# Designing a minibinder for a Sce7726 family protein

The target is a Sce7726 family protein from Lactobacillales.

Target sequence: MILDDKQIREILIKRLTTYNNCVIHEEVTVPCGKARADVVASNGHLIGYEIKSDVDSLYRLPSQIEEYDKAFEQNYIVVGEKFQDKVFDLVPNYWGIIVIKVSDEEGKGKLFFARKAKLNPKQSFRELIDFLSSNEIKYMVKETKGIYEDFTRTQIQGMVKWRLVQELEETLSKKKQLIFKKVVREVFKGKNVKEVYKNGLLL

Starting binder sequence: MIKIKKIKSEDEKIAALERIGLDADDLPKSAELFVTEDGDIVIADTYEGETNFYIYDEEEESFYPIKEEVIIED

The predicted pose of the binder on its target:
Amino acid sequence: MILDDKQIREILIKRLTTYNNCVIHEEVTVPCGKARADVVASNGHLIGYEIKSDVDSLYRLPSQIEEYDKAFEQNYIVVGEKFQDKVFDLVPNYWGIIVIKVSDEEGKGKLFFARKAKLNPKQSFRELIDFLSSNEIKYMVKETKGIYEDFTRTQIQGMVKWRLVQELEETLSKKKQLIFKKVVREVFKGKNVKEVYKNGLLL
Amino acid sequence: MIKIKKIKSEDEKIAALERIGLDADDLPKSAELFVTEDGDIVIADTYEGETNFYIYDEEEESFYPIKEEVIIED
């Protein structure tokens, strides 16, 4: 019995609901628009999950890996039994690997972590923060000291998003960048930026 | 055979996770933390009646499944 993509996705999502403060999104387009993640979870990290069922082609996987690596703090490949051994050679060693094995019950599978993900060393701060809307970025800038200090709040409101994101990447310390990454995770959990960030501090 | 001992104190659990760069939100609600005789951190993850054990590999900075028999000590 072979599990299809929909069945694997349902098994994965059911498993992810057992995590603390985990919010799950499906079919998430990365900010650059070049890829769409099958499943994204926000819990202690922003995590991308790529599903490759036993009937899937692996042709697009190298380009998918490249785009996932820009966007997410951790990444997993989720496979059935066909690819369970091959996948170790197909994804970087910092990607996690989830294998779903067919159980005796129809439409059921057992989910197994063959390897847990590391923190993604190739993540782009610019790509991650770009998940926020233009208005969310403008709010973050207005609440952050040391950026656009000579500009009024009205002038900042009129700026284009990509310039704001670029300036944030160029001026924020690594410590402050981690704060912004946390804000992105909370927004994926359904929080408003005003609920989680004010005067340069996480609330 | 790998012998592990449960980390019972909540403060000790938090400290163990911080040492390897994790927090409670990175784990399932039911996850339990253990330590080996050598001081390695182990996660026991019980889901749908099955428990899987994962040991932290410091060189790889990742958790891998334990393929050996696990013995829990008090």

All structures and binding effects described here are computed predictions, not measurements.

## Step 1

What happens with binder substitutions Glu61 to Asp and Pro65 to Gly? Glu61 rests against target Lys118, and Pro65 against Phe112 and Ala114.

Predicted binding is reduced, so the starting design stays. Asp61 still touches Lys118, while Gly65 trades proline's packing for a backbone hydrogen bond with Ala114. Glycine's flexibility and missing side chain may cost more than that bond returns.

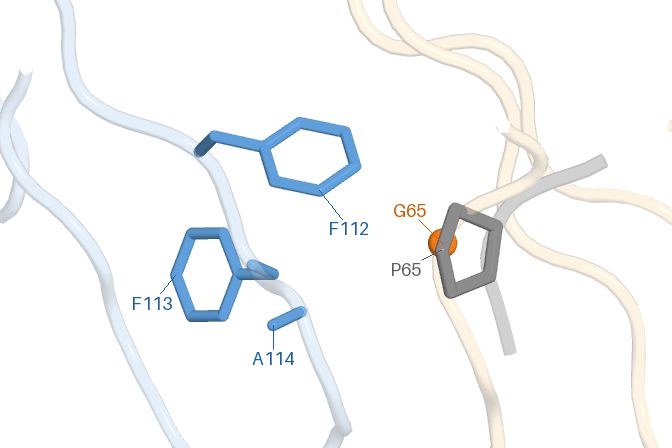
Pro65 to Gly near target Phe112, Phe113 and Ala114, with the old side chain gray, the new one orange and target residues blue. Only one of the repeated predictions is pictured each time, with dashes for its possible hydrogen bonds; the text counts only contacts that most of the models share.

## Step 2

How does the binder fare with Lys29 to Ile, Tyr47 to Arg and Pro65 to Asn? Lys29 bonds backbone to backbone with target Thr18 and touches Tyr19 and Asn20. Tyr47 lies against Arg15 and Thr18, and Pro65 against Phe112 and Ala114.

It ranks far lower, with no reliable placement on the target. Arg47 could be repelled by Arg15, but that is conjecture.

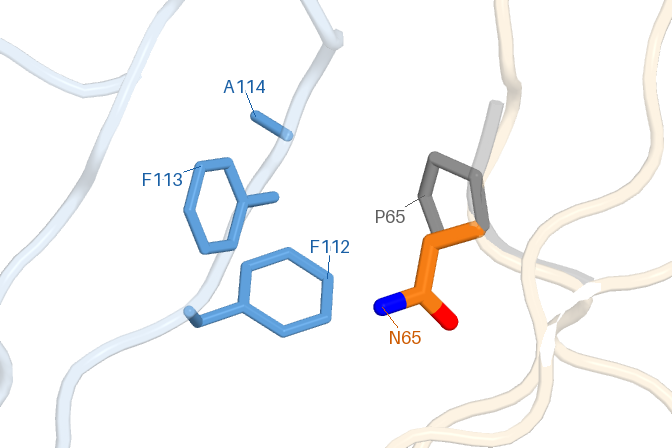
Pro65 to Asn, laid onto the earlier design's pose, near target Phe112, Phe113 and Ala114.

## Step 3

What follows from binder Ile20 to Leu, Asp23 to Asn and Phe63 to Glu? Ile20 has no lasting target contact, Asp23 grazes Gly44, and Phe63 meets Lys116 through packing and a backbone hydrogen bond.

Predicted binding is essentially unchanged, and the starting design stays. Leu20 and Asn23 behave like their predecessors. Glu63 keeps the Lys116 contacts and adds a salt bridge, which may gain little because exposed charges are already well hydrated.

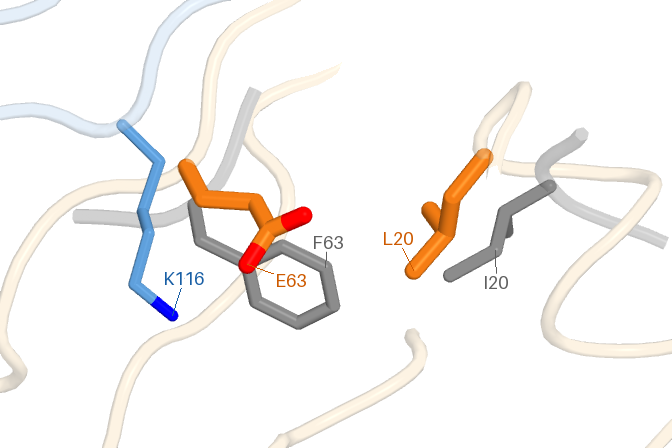
Phe63 to Glu and Ile20 to Leu, with target Lys116.

## Step 4

What do Lys29 to Met, Tyr47 to Leu and Phe63 to Tyr do to the binder? The old residues contact, respectively, the target's Thr18 to Asn20 stretch, Arg15 and Thr18, and Lys116.

The variant is far inferior by the score, and its position on the target is uncertain. Losing the lysine's charge or the tyrosine's broad ring may matter, but the substitutions cannot be judged separately.

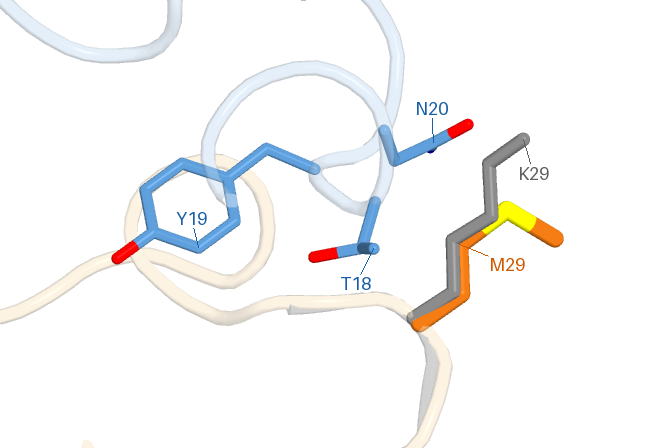
Lys29 to Met near target Thr18, Tyr19 and Asn20.

## Step 5

What comes of binder Leu22 to Asp, Asp23 to Glu and Ser62 to Val? Leu22 makes no persistent target contact, Asp23 skims Gly44, and Ser62 only brushes Arg115, Lys116 and Lys118.

This design is predicted to bind more tightly and becomes the best design so far. Asp22 forms a salt bridge with target Arg185, Glu23 hydrogen-bonds to Gln74, and both lean on His45. Val62 packs against Lys116 and Lys118, and binder Asp26 gains a bond to Gly44's backbone. Together these probably outweigh the contacts lost with target Asn21, Phe113 and Lys118.

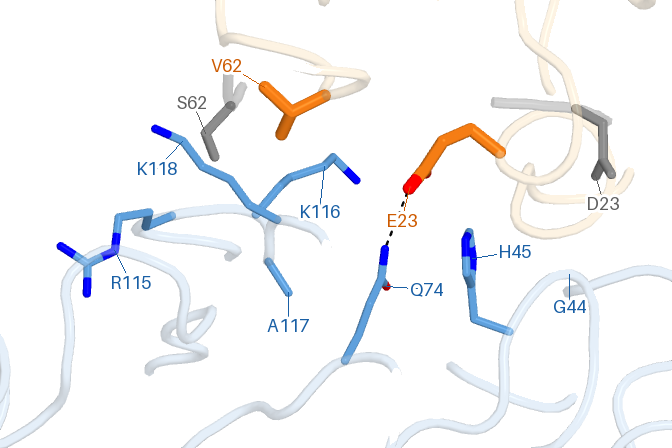
Ser62 to Val and Asp23 to Glu among target Gly44, His45, Gln74, Arg115, Lys116, Ala117 and Lys118.

## Step 6

How do Lys29 to Glu and Glu50 to Asp affect the binder? Lys29 lies along target Thr18, Tyr19 and Asn20, and Glu50 forms a salt bridge with Lys110.

Predicted binding is sharply reduced. Asp50 keeps the salt bridge and Glu29 keeps the backbone bond to Thr18, but the packing at position 29 disappears. That loss, or the reversed charge, is the likelier cause.

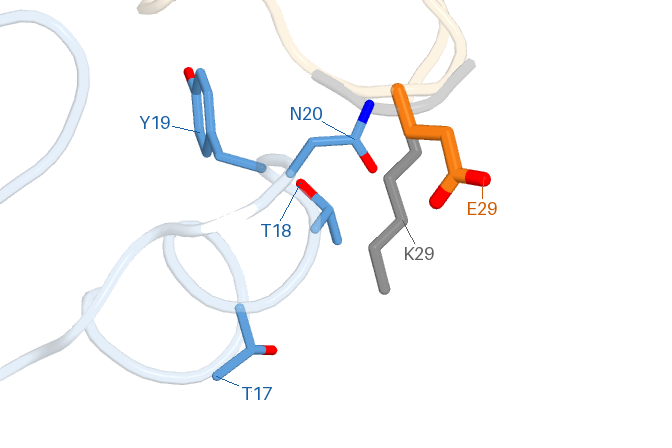
Lys29 to Glu beside target Thr17, Thr18, Tyr19 and Asn20.

## Step 7

Where do binder Asp25 to Gln, Leu27 to Glu and Lys29 to Asn lead? Asp25 has a backbone hydrogen bond with target Asn43, Leu27 grazes Tyr19 and Asn20, and Lys29 holds Thr18 to Asn20.

The result ranks much lower. Gln25 and Asn29 hardly reach the target, and Glu27 has no lasting contact. The binder shifts, gaining contacts with target Phe113 and Lys118 but losing its bonds to Arg185 and Gln74. A weakened hold at position 29 may allow the slip.

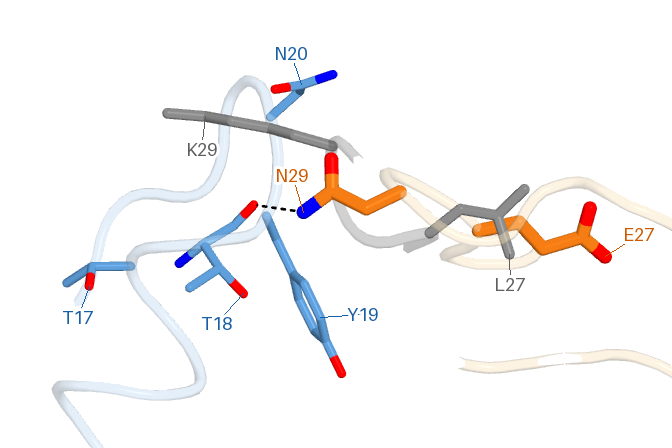
Lys29 to Asn and Leu27 to Glu near target Thr17, Thr18, Tyr19 and Asn20.

## Step 8

What is the effect of binder Gly21 to Asp, Asp26 to Phe and Ile72 to Glu? Only Asp26 steadily contacts the target, hydrogen-bonding with Gly44 and His45.

The design is predicted to bind far more weakly, and no dependable complex emerges. A phenyl ring cannot replace aspartate's hydrogen bonds, though the other substitutions might also disturb the binder's fold.

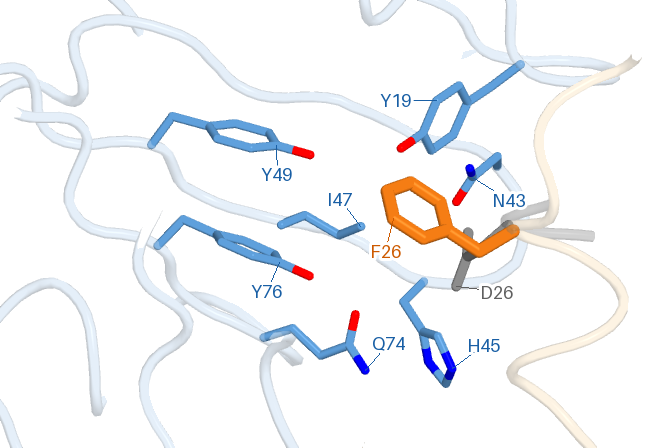
Asp26 to Phe among target Tyr19, Asn43, His45, Ile47, Tyr49, Gln74 and Tyr76.

## Step 9

How does the binder respond to Asp22 to Tyr, Glu23 to Leu and Leu27 to Pro? Asp22 pairs with target Arg185, Glu23 bonds to Gln74, and both touch His45. Leu27 brushes Tyr19 and Asn20.

Predicted binding falls steeply. Tyr22 only skims Lys116, Leu23 rests on Gly44 and His45, and Pro27 stays marginal. Binder Asp26 also loses its bond to Gly44, and Glu60 its salt bridge to Lys118. Added packing apparently cannot replace these polar links.

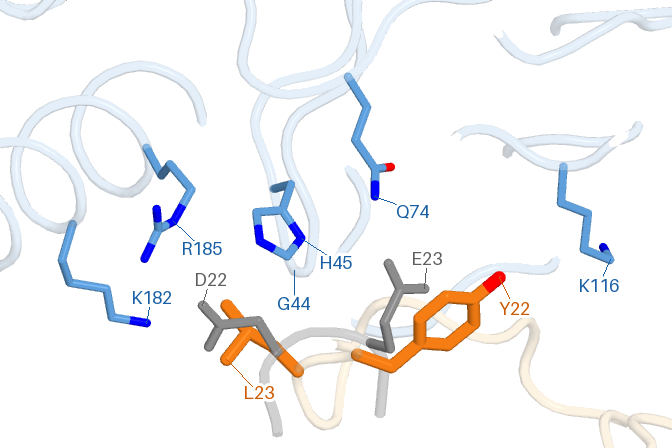
Glu23 to Leu and Asp22 to Tyr with target Gly44, His45, Gln74, Lys116, Lys182 and Arg185.

## Step 10

What about binder Asp26 to Glu and Glu61 to Gln? Asp26 hydrogen-bonds with target Gly44 and His45, while Glu61 now just grazes Leu119.

The pair is inferior by the score. Gln61 remains peripheral. Glu26 still bonds to His45 but no longer to Gly44, and binder Asp25 loses its bond with Asn43. The longer acid probably fits this target loop less well.

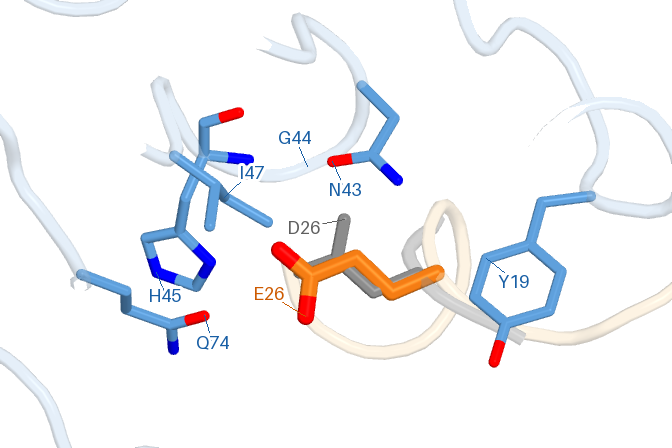
Asp26 to Glu among target Tyr19, Asn43, Gly44, His45, Ile47 and Gln74.

## Step 11

What results from binder Ile20 to Met and Phe63 to Leu? Ile20 has no steady partner on the target, and in the best design so far Phe63 only brushes Lys116.

Predicted binding is improved, and both substitutions are carried forward. Leu63 settles against Lys116, perhaps fitting the lysine's hydrocarbon stem better than a rigid ring does. Met20 makes no lasting target contact, but an effect within the binder cannot be excluded.

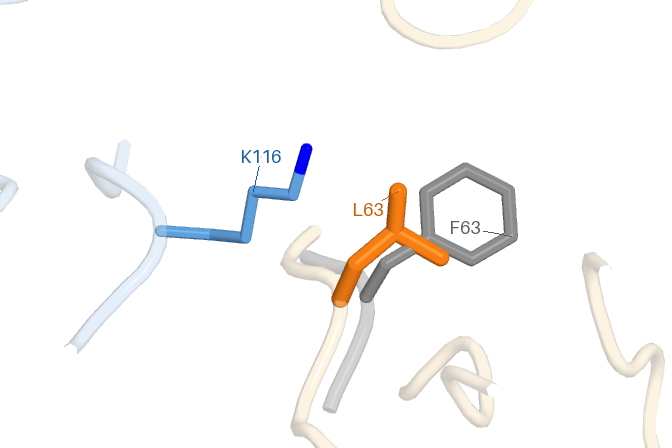
Phe63 to Leu beside target Lys116.

## Step 12

How do binder Lys29 to Leu and Tyr47 to Trp fare? Lys29 runs along target Thr18, Tyr19 and Asn20, and Tyr47 covers Arg15 and Thr18.

They rank far below the best design so far. Leu29 retains the backbone bond but packs only against Asn20, while Trp47 touches Arg15 and Leu111. Neither now packs against Thr18, which may explain the drop.

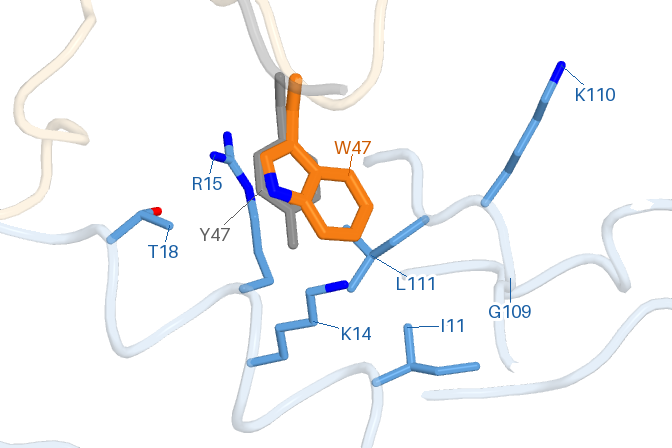
Tyr47 to Trp among target Ile11, Lys14, Arg15, Thr18, Gly109, Lys110 and Leu111.

## Step 13

What happens with binder Asp22 to Asn, Leu27 to Phe and Leu63 to Tyr? Asp22 engages target His45 and Arg185, Leu27 skims Tyr19 and Asn20, and Leu63 rests on Lys116.

Predicted binding is greatly reduced. Asn22 touches Gly44 and has no salt bridge, and both new rings lie against Lys116. Binder Glu23 loses its bond to Gln74, and Asp26 its hold on Gly44. The missing charge or the added bulk may unsettle this helix.

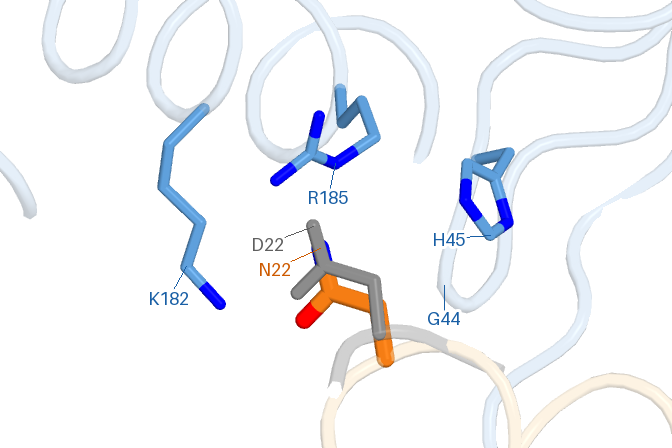
Asp22 to Asn near target Gly44, His45, Lys182 and Arg185.

## Step 14

What do Asp26 to Asn and Asp45 to Gly mean for the binder? Asp26 bonds with target Gly44 and His45, and Asp45 forms a salt bridge with Arg15.

The variant is predicted to bind much more weakly. Gly45 has no stable contact. Asn26 bonds to Asn43 instead and merely rests on His45, while binder Glu23 switches from Gln74 to His45. Both the lost salt bridge and the rearranged bonds could contribute.

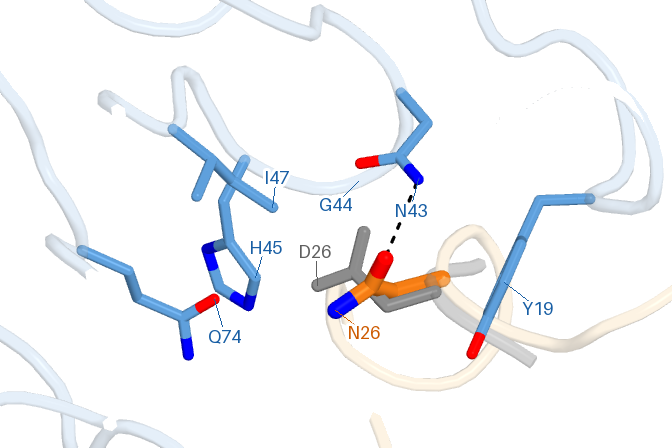
Asp26 to Asn among target Tyr19, Asn43, Gly44, His45, Ile47 and Gln74.

## Step 15

How does the binder do with Asp45 to His, Tyr47 to Phe and Glu60 to Gln? Asp45 and Glu60 form salt bridges with target Arg15 and Lys118, and Tyr47 packs against Arg15 and Thr18.

It is much inferior by the score and cannot be placed with confidence. Removing acids that face basic residues is a plausible cause, so the role of the tyrosine hydroxyl remains unclear.

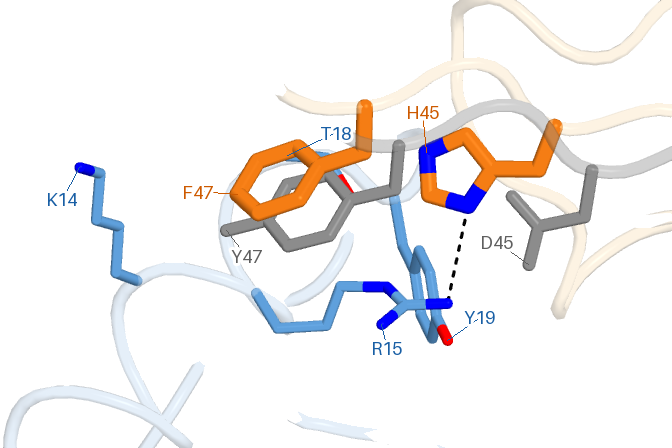
Tyr47 to Phe and Asp45 to His near target Lys14, Arg15, Thr18 and Tyr19.

## Step 16

What follows from binder Glu23 to Asp, Asp26 to His and Lys29 to Leu? Glu23 contacts target His45 and Gln74, Asp26 contacts Gly44 and His45, and Lys29 spans Thr18 to Asn20.

The design ranks far lower. Asp23 bonds to His45 rather than Gln74. His26 bonds to Asn43 and touches Tyr19 and Ile47, while Leu29 again packs only on Asn20. These new contacts seem a poor exchange for the old ones.

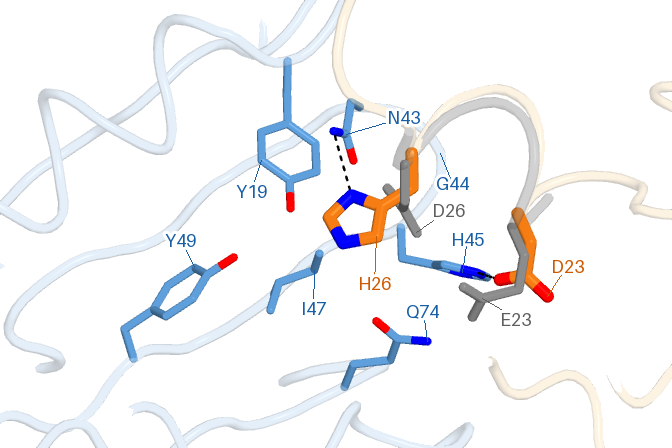
Asp26 to His and Glu23 to Asp among target Tyr19, Asn43, Gly44, His45, Ile47, Tyr49 and Gln74.

## Step 17

What comes of binder Asp45 to Met and Glu60 to Pro? The old acids pair with target Arg15 and Lys118, respectively.

Predicted binding is heavily reduced. Met45 only grazes Lys116, and Pro60 touches Lys118 with no charge to offer. The lost salt bridges are the likely reason, although proline may also strain the binder's loop.

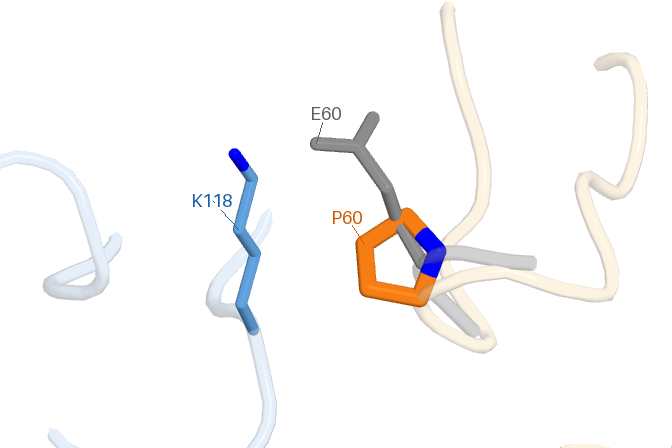
Glu60 to Pro beside target Lys118.

## Step 18

What is the effect of binder Lys29 to Tyr and Tyr54 to Phe? Lys29 contacts target Thr18, Tyr19 and Asn20, and Tyr54 leans on Lys116.

This variant is predicted to bind more weakly. Phe54 preserves the Lys116 contact. Tyr29 keeps its packing and backbone bond with Thr18 but loses Tyr19 and Asn20, suggesting that a ring follows this stretch less well than a flexible lysine.

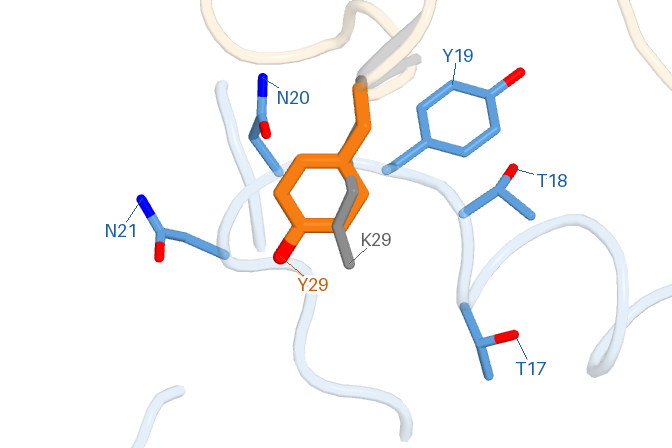
Lys29 to Tyr near target Thr17, Thr18, Tyr19, Asn20 and Asn21.

## What this target wants from a binder

The best design overall comes from step 11 and carries Ile20 to Met, Leu22 to Asp, Asp23 to Glu, Ser62 to Val and Phe63 to Leu. It ranks far above the start, with a confidently predicted interface.

Final binder sequence: MIKIKKIKSEDEKIAALERMGDEADDLPKSAELFVTEDGDIVIADTYEGETNFYIYDEEEEVLYPIKEEVIIED

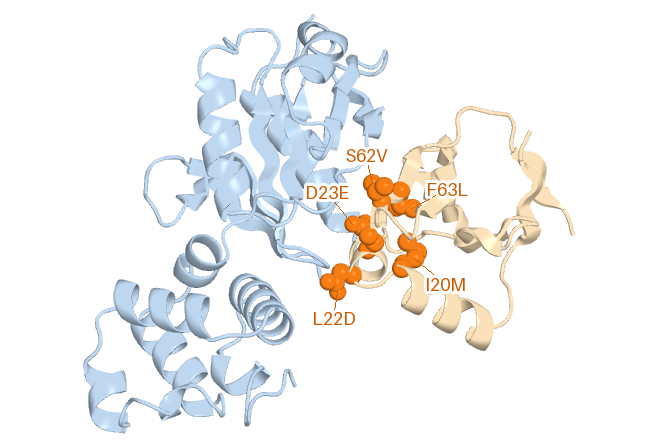
The final complex, with the target pale blue, the binder pale orange and side chains that differ from the start as orange spheres.

The predictions favor acids facing the target's basic residues: binder Asp22 with Arg185, Asp45 with Arg15, Glu48 with Lys14, Glu50 with Lys110 and Glu60 with Lys118. Around target Gly44, His45 and Gln74, length appears to matter too, with glutamate preferred at binder position 23 and aspartate at 26.

They also favor keeping binder Lys29 along target Thr18 to Asn20, and Tyr47 against Arg15 and Thr18, since every variant replacing either ranks lower. Medium-sized aliphatic side chains, binder Val62 and Leu63, appear to suit target Lys116, with Val62 also reaching Lys118.

The predictions weigh against neutralizing the acids at binder positions 22, 45 and 60, enlarging position 26, or trading polar links for hydrophobic bulk. Because substitutions always come in groups here, each preference is an inference rather than an isolated effect.